Mutations at the interface of a helical minibinder and a DUF1795 domain-containing protein

The target is a DUF1795 domain-containing protein from Pseudomonadota, and the binder is a 91-residue minibinder. Structures and outcomes alike are computed: models generate the complexes, and the effects on binding are predicted by scoring those interfaces, with nothing measured.

Target sequence: MMKLLRVLCLTLLFSAPVMAQETAGKAPAAAPEATEEAQIDTPKYSPDYCQFTAQFPEKPYITHKCEGDTADTCFNLISYTKVFDLSTTITVEIICNPSTPAMYKEFTPETMESTVRAMTKDTVIEAYEIKSRQEEGYRQSGLLGRGRKGLEDTIYIAQLWIADHSIMSVEAQLIGEQSAQSDQAFAEILRNIGFTKDLEETGAIDSSAKPETTTESEETK

Starting binder sequence: MTKEELRDLRYAYRFFLPGGNSRLTEEDRKEEDEIVYGSEEDEDESLEEKALKIYAFLKRHLKDDSIADSFREYLIEKYGDRVEEAIEEYE

Predicted structure:
């Protein structure tokens, strides 16, 4: 879905190739257009153009990637990984891009669900549910499914969020053996990803990883 | 309830009520933690009992029943009449 989302935002590059074969022949996924992964200074990710926020337990990483030759094919990939013991891994990947009111109108619930299905086609063995909802100021669609990696089950949740000037994709997986700790951690991450206005209304979520311990610094109430 | 059933309840719950769009207060989230993610009664609590607690939580804190009904329908489809009967007898 990141690919479909990127295609929708950056379609002009790929859909209008002037036969500069170099671009088509380079296999964008393997191209050296990605910058080195870097850690973000805070556990909260919400760039100015993004109407959504993701609050992580720890500082995530950011990678700048491009799928073509021009800057309009570029996006930022936010990555978070947590390993429990040697057997369980949580991964969360987020892309938030600028968008338009026209795109918000075009991404009906049906279009959102089709997009989410396409996001997961190579990863999910079984999709249990795909569901959309309309809220005030944004629309969200999700897919709940299961995958298998070797002998291990995976839990897969994909989400697509759209509002009038940004669009965000979320891919979250729990890989390997489950425990109470990993279940709680996975849920905590996911419940702190969403529409920034909604998350700000709860206050305690916009700094969940560190501020729970240092809540006293949040302007005494 | 088995570990797999508990996992399914928690992930289905989070899927139907993603972050930010529920407008749950900080106090509501503490109740959510106890009901959905608490484990004091994990091995003695049946699937039906926990599903019912989660269903009731959703109905108390959300203005319409669409999320609670979707969660209920998902579990009935997956686990059948035992979940449906428990919810109907509670109501």
């Amino acid at each position: 879905m990141m690919k479909l989302l990127r295609v929708l935002c950056l379609t002009l590059l790929f859909s209008a190739p002037v036969m500069a074969q170099e671009t088509a022949g380079k296999a964008p996924a393997a191209a050296p257009e990605a910058t080195e992964e870097a850690q973000i200074d805070t556990p909260k990710y919400s760039p100015d153009y993004c109407q959504f926020t993701a609050q992580f337990p720890e500082k995530p990483y950011i990678t700048h990637k491009c799928e073509g030759d021009t800057a309009d094919t570029c996006f930022n990939l936010i990555s978070y990984t947590k390993v429990f013991d040697l057997s369980t891994t949580i991964t969360v990947e987020i892309i938030c891009n600028p968008s338009t009111p026209a795109m918000y109108k075009e991404f009906t619930p049906e279009t959102m669900e089709s997009t989410v299905r396409a996001m997961t086609k190579d990863t999910v063995i079984e999709a249990y549910e795909i569901k959309s909802r309309q809220e005030e100021g944004y629309r969200q669609s999700g897919l709940l499914g299961r995958g298998r990696k070797g002998l291990e089950d995976t839990i897969y949740i994909a989400q697509l969020w759209i509002a009038d000037h940004s669009i965000m994709s979320v891919e979250a997986q729990l890989i390997g053996e489950q425990s109470a700790q990993s279940d709680q951690a996975f849920a905590e991450i996911l419940r702190n990803i969403g529409f920034t206005k909604d998350l700000e209304e709860t206050g305690a979520i916009d700094s969940s990883a560190k501020p729970e311990t240092t809540t006293e610094s949040e302007e005494t109430k | 309830m088995t570990k797999e059933e508990l996992r399914d309840l928690r992930y289905a719950y989070r899927f139907f009520l993603p972050g930010g769009n529920s407008r749950l207060t900080e106090e509501d989230r503490k109740e959510e933690d106890e009901i959905v993610y608490g484990s004091e009664e994990d091995e003695d609590e049946s699937l039906e009992e926990k599903a019912l607690k989660i269903y009731a939580f959703l109905k108390r804190h959300l203005k319409d029943d669409s999320i609670a009904d979707s969660f209920r329908e998902y579990l009935i489809e997956k686990y059948g009449d035992r979940v449906e009967e428990a919810i109907e007898e509670y109501e």

The site on the target combines a strand surface with a neighboring helical region. The strands present hydrophobic residues (L143, L144, I155, I157, W161) among charged ones (E129, K131, R133, E135). The helices and the loop beside them add D183, Q184, A187, E188, L190, R191, D198 and E201, with Q178 in the loop. Acidic and basic residues lie close together here, so the charge a binder residue meets can change within a short distance.

In the starting model, binder helix 1 lies across both parts of the site. Its R7 packs against target I155 and Q178 and hydrogen-bonds to Q178, while R10 forms a salt bridge with D183. Y11 packs against I155 and F186 and hydrogen-bonds to D183. R14 sits against L190 and R191, F15 covers a patch from E129 to L144, and F16 rests on E129 and K131. In the loop that follows, P18 touches Q140 and W161, N21 lies against R133, E135 and Y138, and R23 pairs with D198 and E201. Helix 2 contributes R29, E32 and D33 around R191, and Y37 against Q184 and A187. Helix 4 places I67 near R133, Y74 on E129 and L144, and E77 beside E129. Each round below makes one mutation in the working design, which is the best design so far and begins as this one.

The first round makes P18F, in the binder loop after helix 1. The variant ranks far worse than the working design and is expected to reduce affinity strongly, so it is set aside. P18 had packed against target Q140 and W161. The model gives no reliable placement for F18, so its new contacts cannot be read. One possible reason is that the much larger ring does not fit where the compact proline did.

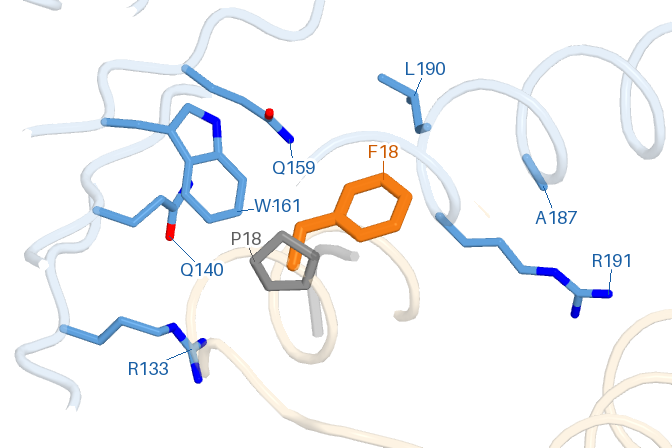
Close-up of P18F laid onto the earlier design's pose, with the old side chain in gray, the new one in orange and target residues, including Q140 and W161, in blue. In every panel, a dashed line is a polar contact in that particular model; only those that persist from model to model count as bonds in the text.

Round two tests E26F, on helix 2. This mutation ranks worse and is predicted to weaken binding, and the working design stays as it was. Residue 26 is at the margin of the interface, with only marginal contact to target T202 both before and after the change. The visible loss is nearby, where binder R23 gives up its salt bridge with E201. The phenylalanine probably adds exposed hydrophobic surface without finding a partner for it.

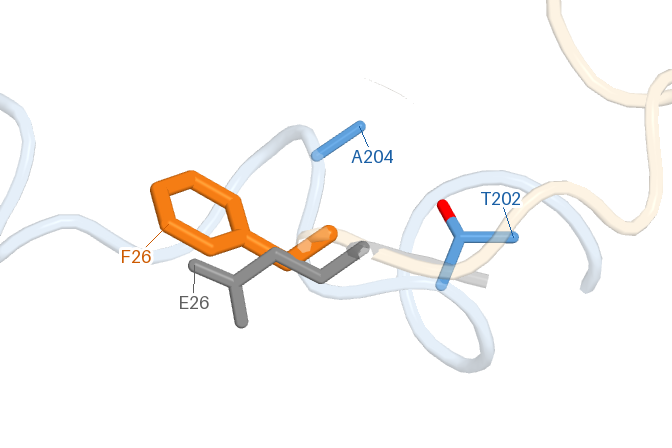
Close-up of E26F near target residues T202 and A204.

In the third round the mutation is F15L, in the middle of helix 1. It ranks worse, with a predicted reduction in affinity, and is not carried forward. F15 had covered target E129, I130, K131, G142, L143 and L144. L15 keeps most of that patch but loses I130, and the close like-charge contact between binder E77 and E129 also disappears. The likely cost is the aromatic surface, since leucine is hydrophobic too but covers less.

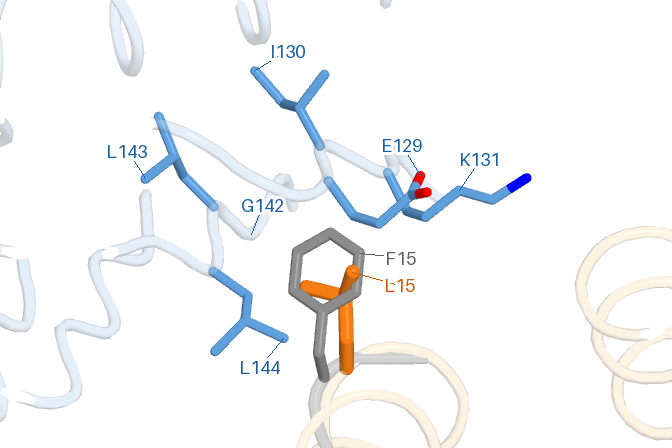
Close-up of F15L over target residues E129, I130, K131, G142, L143 and L144.

Round four introduces E77S, on helix 4. It ranks about level with the working design, so no real change in affinity is expected and E77 is retained. E77 had sat close to target E129, acid facing acid. S77 makes no lasting contact with the target. Elsewhere, R10 now packs against D183, while N21 loses E135 and Y138 and R29 loses a hydrogen bond to the backbone of R191. Serine plausibly removes a repulsion but offers no attraction in its place.

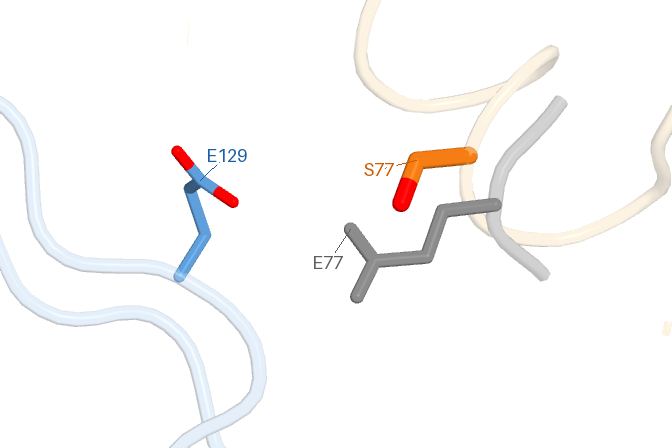
Close-up of E77S beside target residue E129.

The fifth round changes Y37 to lysine, Y37K, on helix 2. The outcome is a large drop in rank and a large expected loss of affinity, and the working design is unchanged. Y37 had packed its ring against target Q184 and A187. K37 has no dependable modelled position, so what it touches is unknown. A plausible reading is that this spot needs aromatic surface, which a flexible charged chain does not supply.

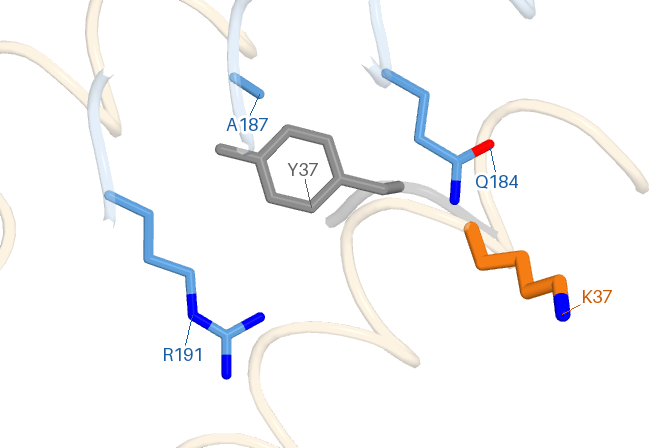
Close-up of Y37K near target residues Q184, A187 and R191.

Round six makes Y11N, on helix 1. The variant ranks worse, is predicted to bind less strongly, and is not adopted. Y11 had packed against target I155 and F186 and hydrogen-bonded to D183. N11 still touches I155 and hydrogen-bonds to Q178 instead, without F186 or D183. Around it, R14 moves from R191 to A187, Y37 gains D183, E40 hydrogen-bonds to the backbone of A180, and the backbone hydrogen bond from F16 to R133 is lost. With gains and losses so mixed, the contacts do not settle which one matters most.

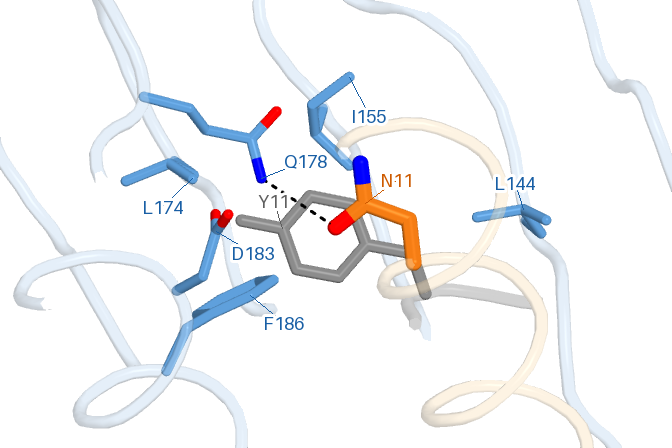
Close-up of Y11N among target residues I155, Q178, D183 and F186.

In round seven, R7E reverses a charge near the start of helix 1. It ranks worse and is expected to lower affinity, so R7 stays. R7 had packed against target I155 and Q178, with a hydrogen bond to Q178, whereas E7 hardly meets Q178 at all. The whole pose shifts: R10 and Y11 both lose D183, Y11 leaves F186 for L144 and R146, and binder D8 forms a salt bridge with R146. An acidic side chain is probably ill suited to a spot so near the acidic D183.

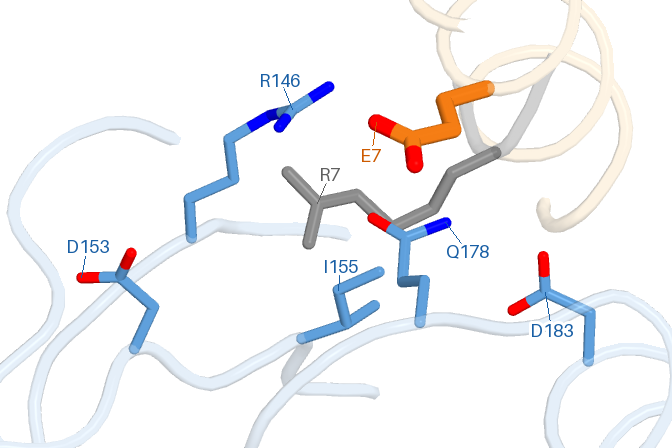
Close-up of R7E near target residues R146, D153, I155, Q178 and D183.

Round eight places a slightly larger side chain on helix 1 with A12V. It ranks far worse, a large predicted loss of affinity, and the working design does not change. Both A12 and V12 come only just within reach of target L144. N21 loses E135 and Y138, and R29 loses its hydrogen bond to the backbone of R191, but E77S shows the same three losses while ranking about level. The contacts therefore do not explain the size of this drop.

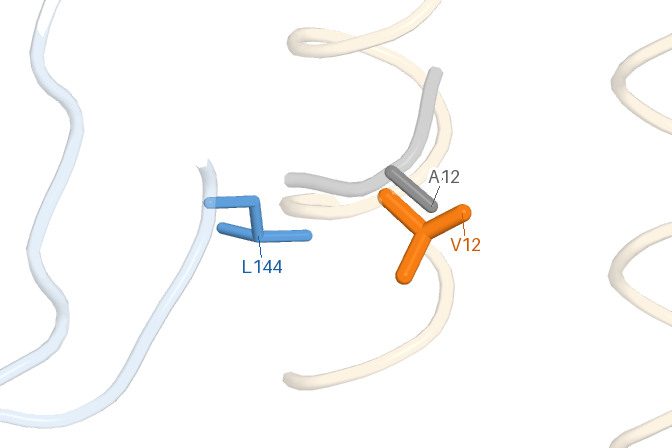
Close-up of A12V near target residue L144.

The ninth round returns to helix 4 with E77K. This mutation ranks better, is predicted to enhance affinity, and becomes part of the working design. Where E77 had faced target E129 with the same charge, K77 forms a salt bridge with it. Opposite charge is the likely reason, and it fits the earlier serine, which removed the clash of charges but gained nothing.

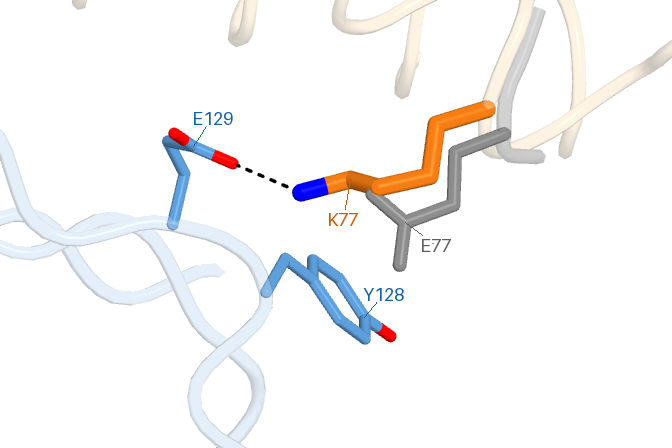
Close-up of E77K near target residues Y128 and E129.

Round ten, now with K77 in place, tries Y74F one turn earlier on helix 4. It ranks worse, with a predicted loss of affinity, and Y74 is kept. Y74 had packed against target E129 and L144, while F74 only grazes E129. R29 gains a contact with A204, which evidently does not compensate. The two side chains differ only by a hydroxyl group, so that polar group probably helps hold the ring in place beside the charged E129.

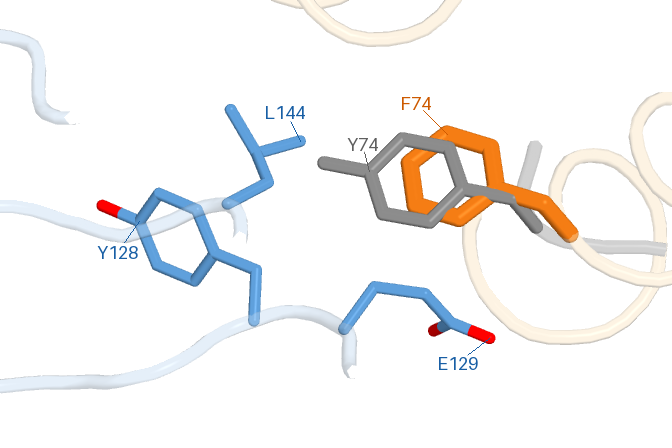
Close-up of Y74F near target residues Y128, E129 and L144.

Round eleven makes R29W, on helix 2. It ranks worse and is expected to reduce affinity, so the arginine remains. R29 had packed against target R191 despite the matching charge, and had hydrogen-bonded to N192. W29 keeps the packing on R191 and adds A204, but the hydrogen bond is gone. Extra aromatic surface apparently does not make up for the lost polar contact.

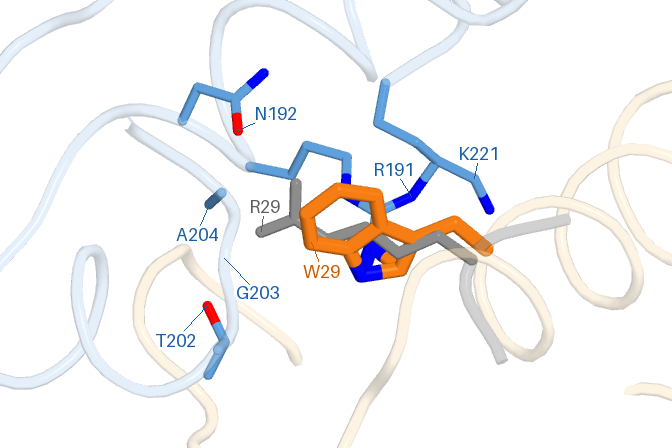
Close-up of R29W near target residues R191, N192, T202 and A204.

The mutation in round twelve is S66D, on helix 4. It ranks about the same as the working design, with little change in affinity expected, and S66 is kept. S66 had been only marginally in touch with target R133, and D66 makes no stable contact with the target. An acid near an arginine can in principle form a salt bridge, but none appears in this model, which is consistent with the flat result.

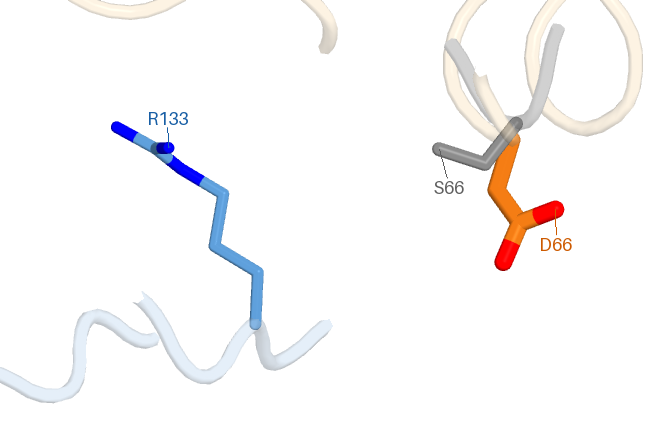
Close-up of S66D near target residue R133.

Round thirteen replaces a hydrophobic loop residue with an acidic one, L62D. It too ranks about level, no clear effect on affinity is predicted, and the working design is unchanged. Neither L62 nor D62 has a lasting contact with the target. A position this far from the interface would be expected to matter little to it.

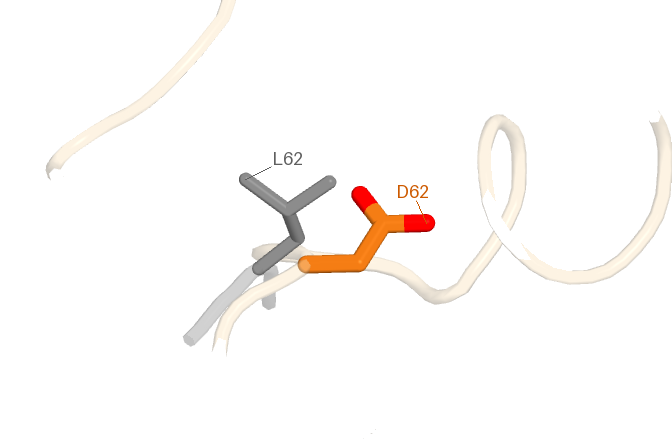
Close-up of L62D, with no target residue close enough to be drawn.

Round fourteen shortens an acidic side chain on helix 2 with E32D. The variant ranks far worse, with a large expected loss of affinity, and E32 stays. Yet the salt bridge to target R191 is present both before and after. The model even adds contacts, Y11 with L174 and a backbone hydrogen bond between G19 and L190. Nothing in the contacts accounts for the result; the shorter chain may hold its partner less favorably, but that is a guess.

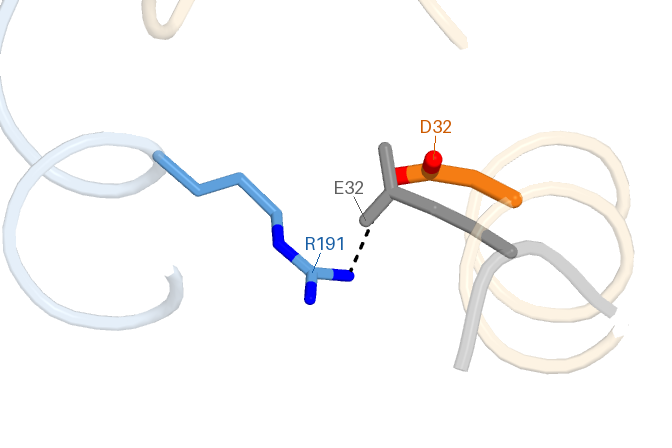
Close-up of E32D near target residue R191.

Round fifteen cuts a long charged side chain on helix 1 back to a methyl group, R14A. It ranks better, is predicted to strengthen binding, and joins the working design. R14 had packed against target L190 and R191, with its positive charge close to that of R191. A14 packs against A187 instead. R10 gains A180, Y11 gains L174 and F15 trades I130 for I157, while N21 loses E135 and R29 loses its packing on R191. Relief from the like charge is a reasonable explanation.

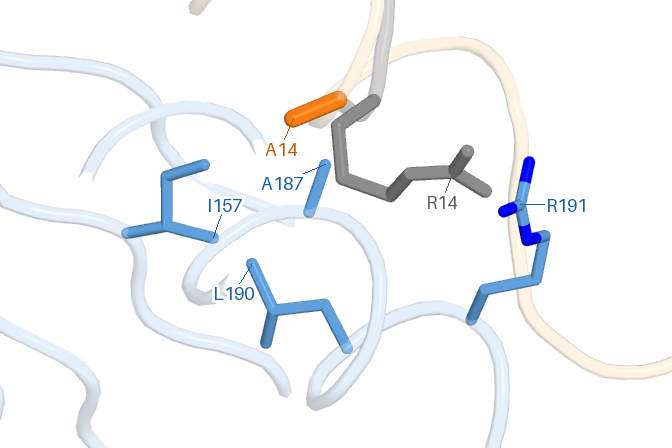
Close-up of R14A near target residues I157, A187, L190 and R191.

Round sixteen stays at this position and makes A14V. It ranks worse, with affinity expected to fall, and A14 is retained. V14 keeps the contact with target A187 and adds L190, so its own packing grows. Elsewhere, F15 loses I157, S70 loses a hydrogen bond to K131, and Y74 loses Y128. The added bulk may disturb this neighboring packing, although the model does not prove the link.

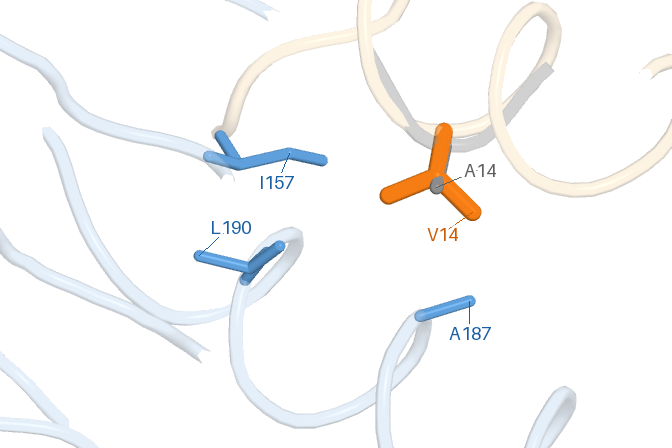
Close-up of A14V near target residues I157, A187 and L190.

Round seventeen revisits position 11 with Y11S. It ranks better, is predicted to enhance affinity, and is carried forward. In the working design, Y11 had packed against target I155, L174, Q178, D183 and F186 and hydrogen-bonded to D183; S11 keeps only I155. R7, however, now packs against L174 and hydrogen-bonds to the backbone of G176 and E177, while Y74 loses Y128. The smaller serine may leave room for R7 to make these contacts. The earlier asparagine was tried with R14 and E77 still present, so the two results are not a clean comparison.

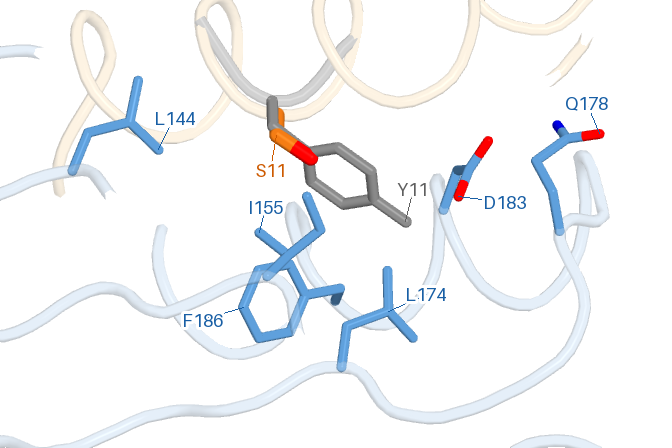
Close-up of Y11S among target residues I155, L174, Q178, D183 and F186.

The last working design is also the best overall. It carries E77K, R14A and Y11S, and it ranks far better than the starting design, with a large predicted gain in affinity.

Final binder sequence: MTKEELRDLRSAYAFFLPGGNSRLTEEDRKEEDEIVYGSEEDEDESLEEKALKIYAFLKRHLKDDSIADSFREYLIKKYGDRVEEAIEEYE

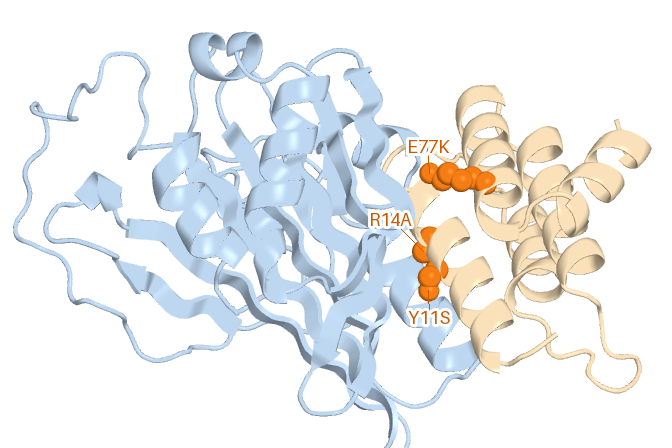
The whole final complex, with the target in pale blue, the binder in pale orange and the side chains that differ from the start as orange spheres.

In this final model, which is predicted with confidence, helix 1 carries much of the interface. The predictions favor a basic residue at position 7, where R7 reaches the backbone of G176 and E177 and forms a salt bridge with D183, and where glutamate ranks worse. R10 also pairs with D183, though no replacement for it is tested. Position 15 favors a broad aromatic side chain over the hydrophobic target patch around L143 and L144. Position 14 favors a very small, uncharged residue, since alanine ranks above both arginine and valine. At position 11 serine does best beside A14 and K77, while asparagine falls short of tyrosine in the starting design, so the preference there may depend on its neighbors. Position 12 favors alanine over valine, for reasons the contacts leave open.

On helix 2, the predictions favor tyrosine at 37, against D183 and Q184, and glutamate at 32, paired with R191. Arginine is preferred to tryptophan at 29, where it ends in a salt bridge with E188. On helix 4, position 77 calls for a positive charge to meet E129, and Y74 is better with its hydroxyl than without it. In the connecting loop, P18 is best left as proline.

More generally, this target appears to want aromatic surface on its hydrophobic strands and basic side chains facing D183 and E129. The predictions advise against like charges placed together, added bulk where helix 1 lies close to the target, and hydrophobic residues at the margin, such as phenylalanine at position 26. Positions 62 and 66 tolerate an acidic residue, but the change gains nothing there.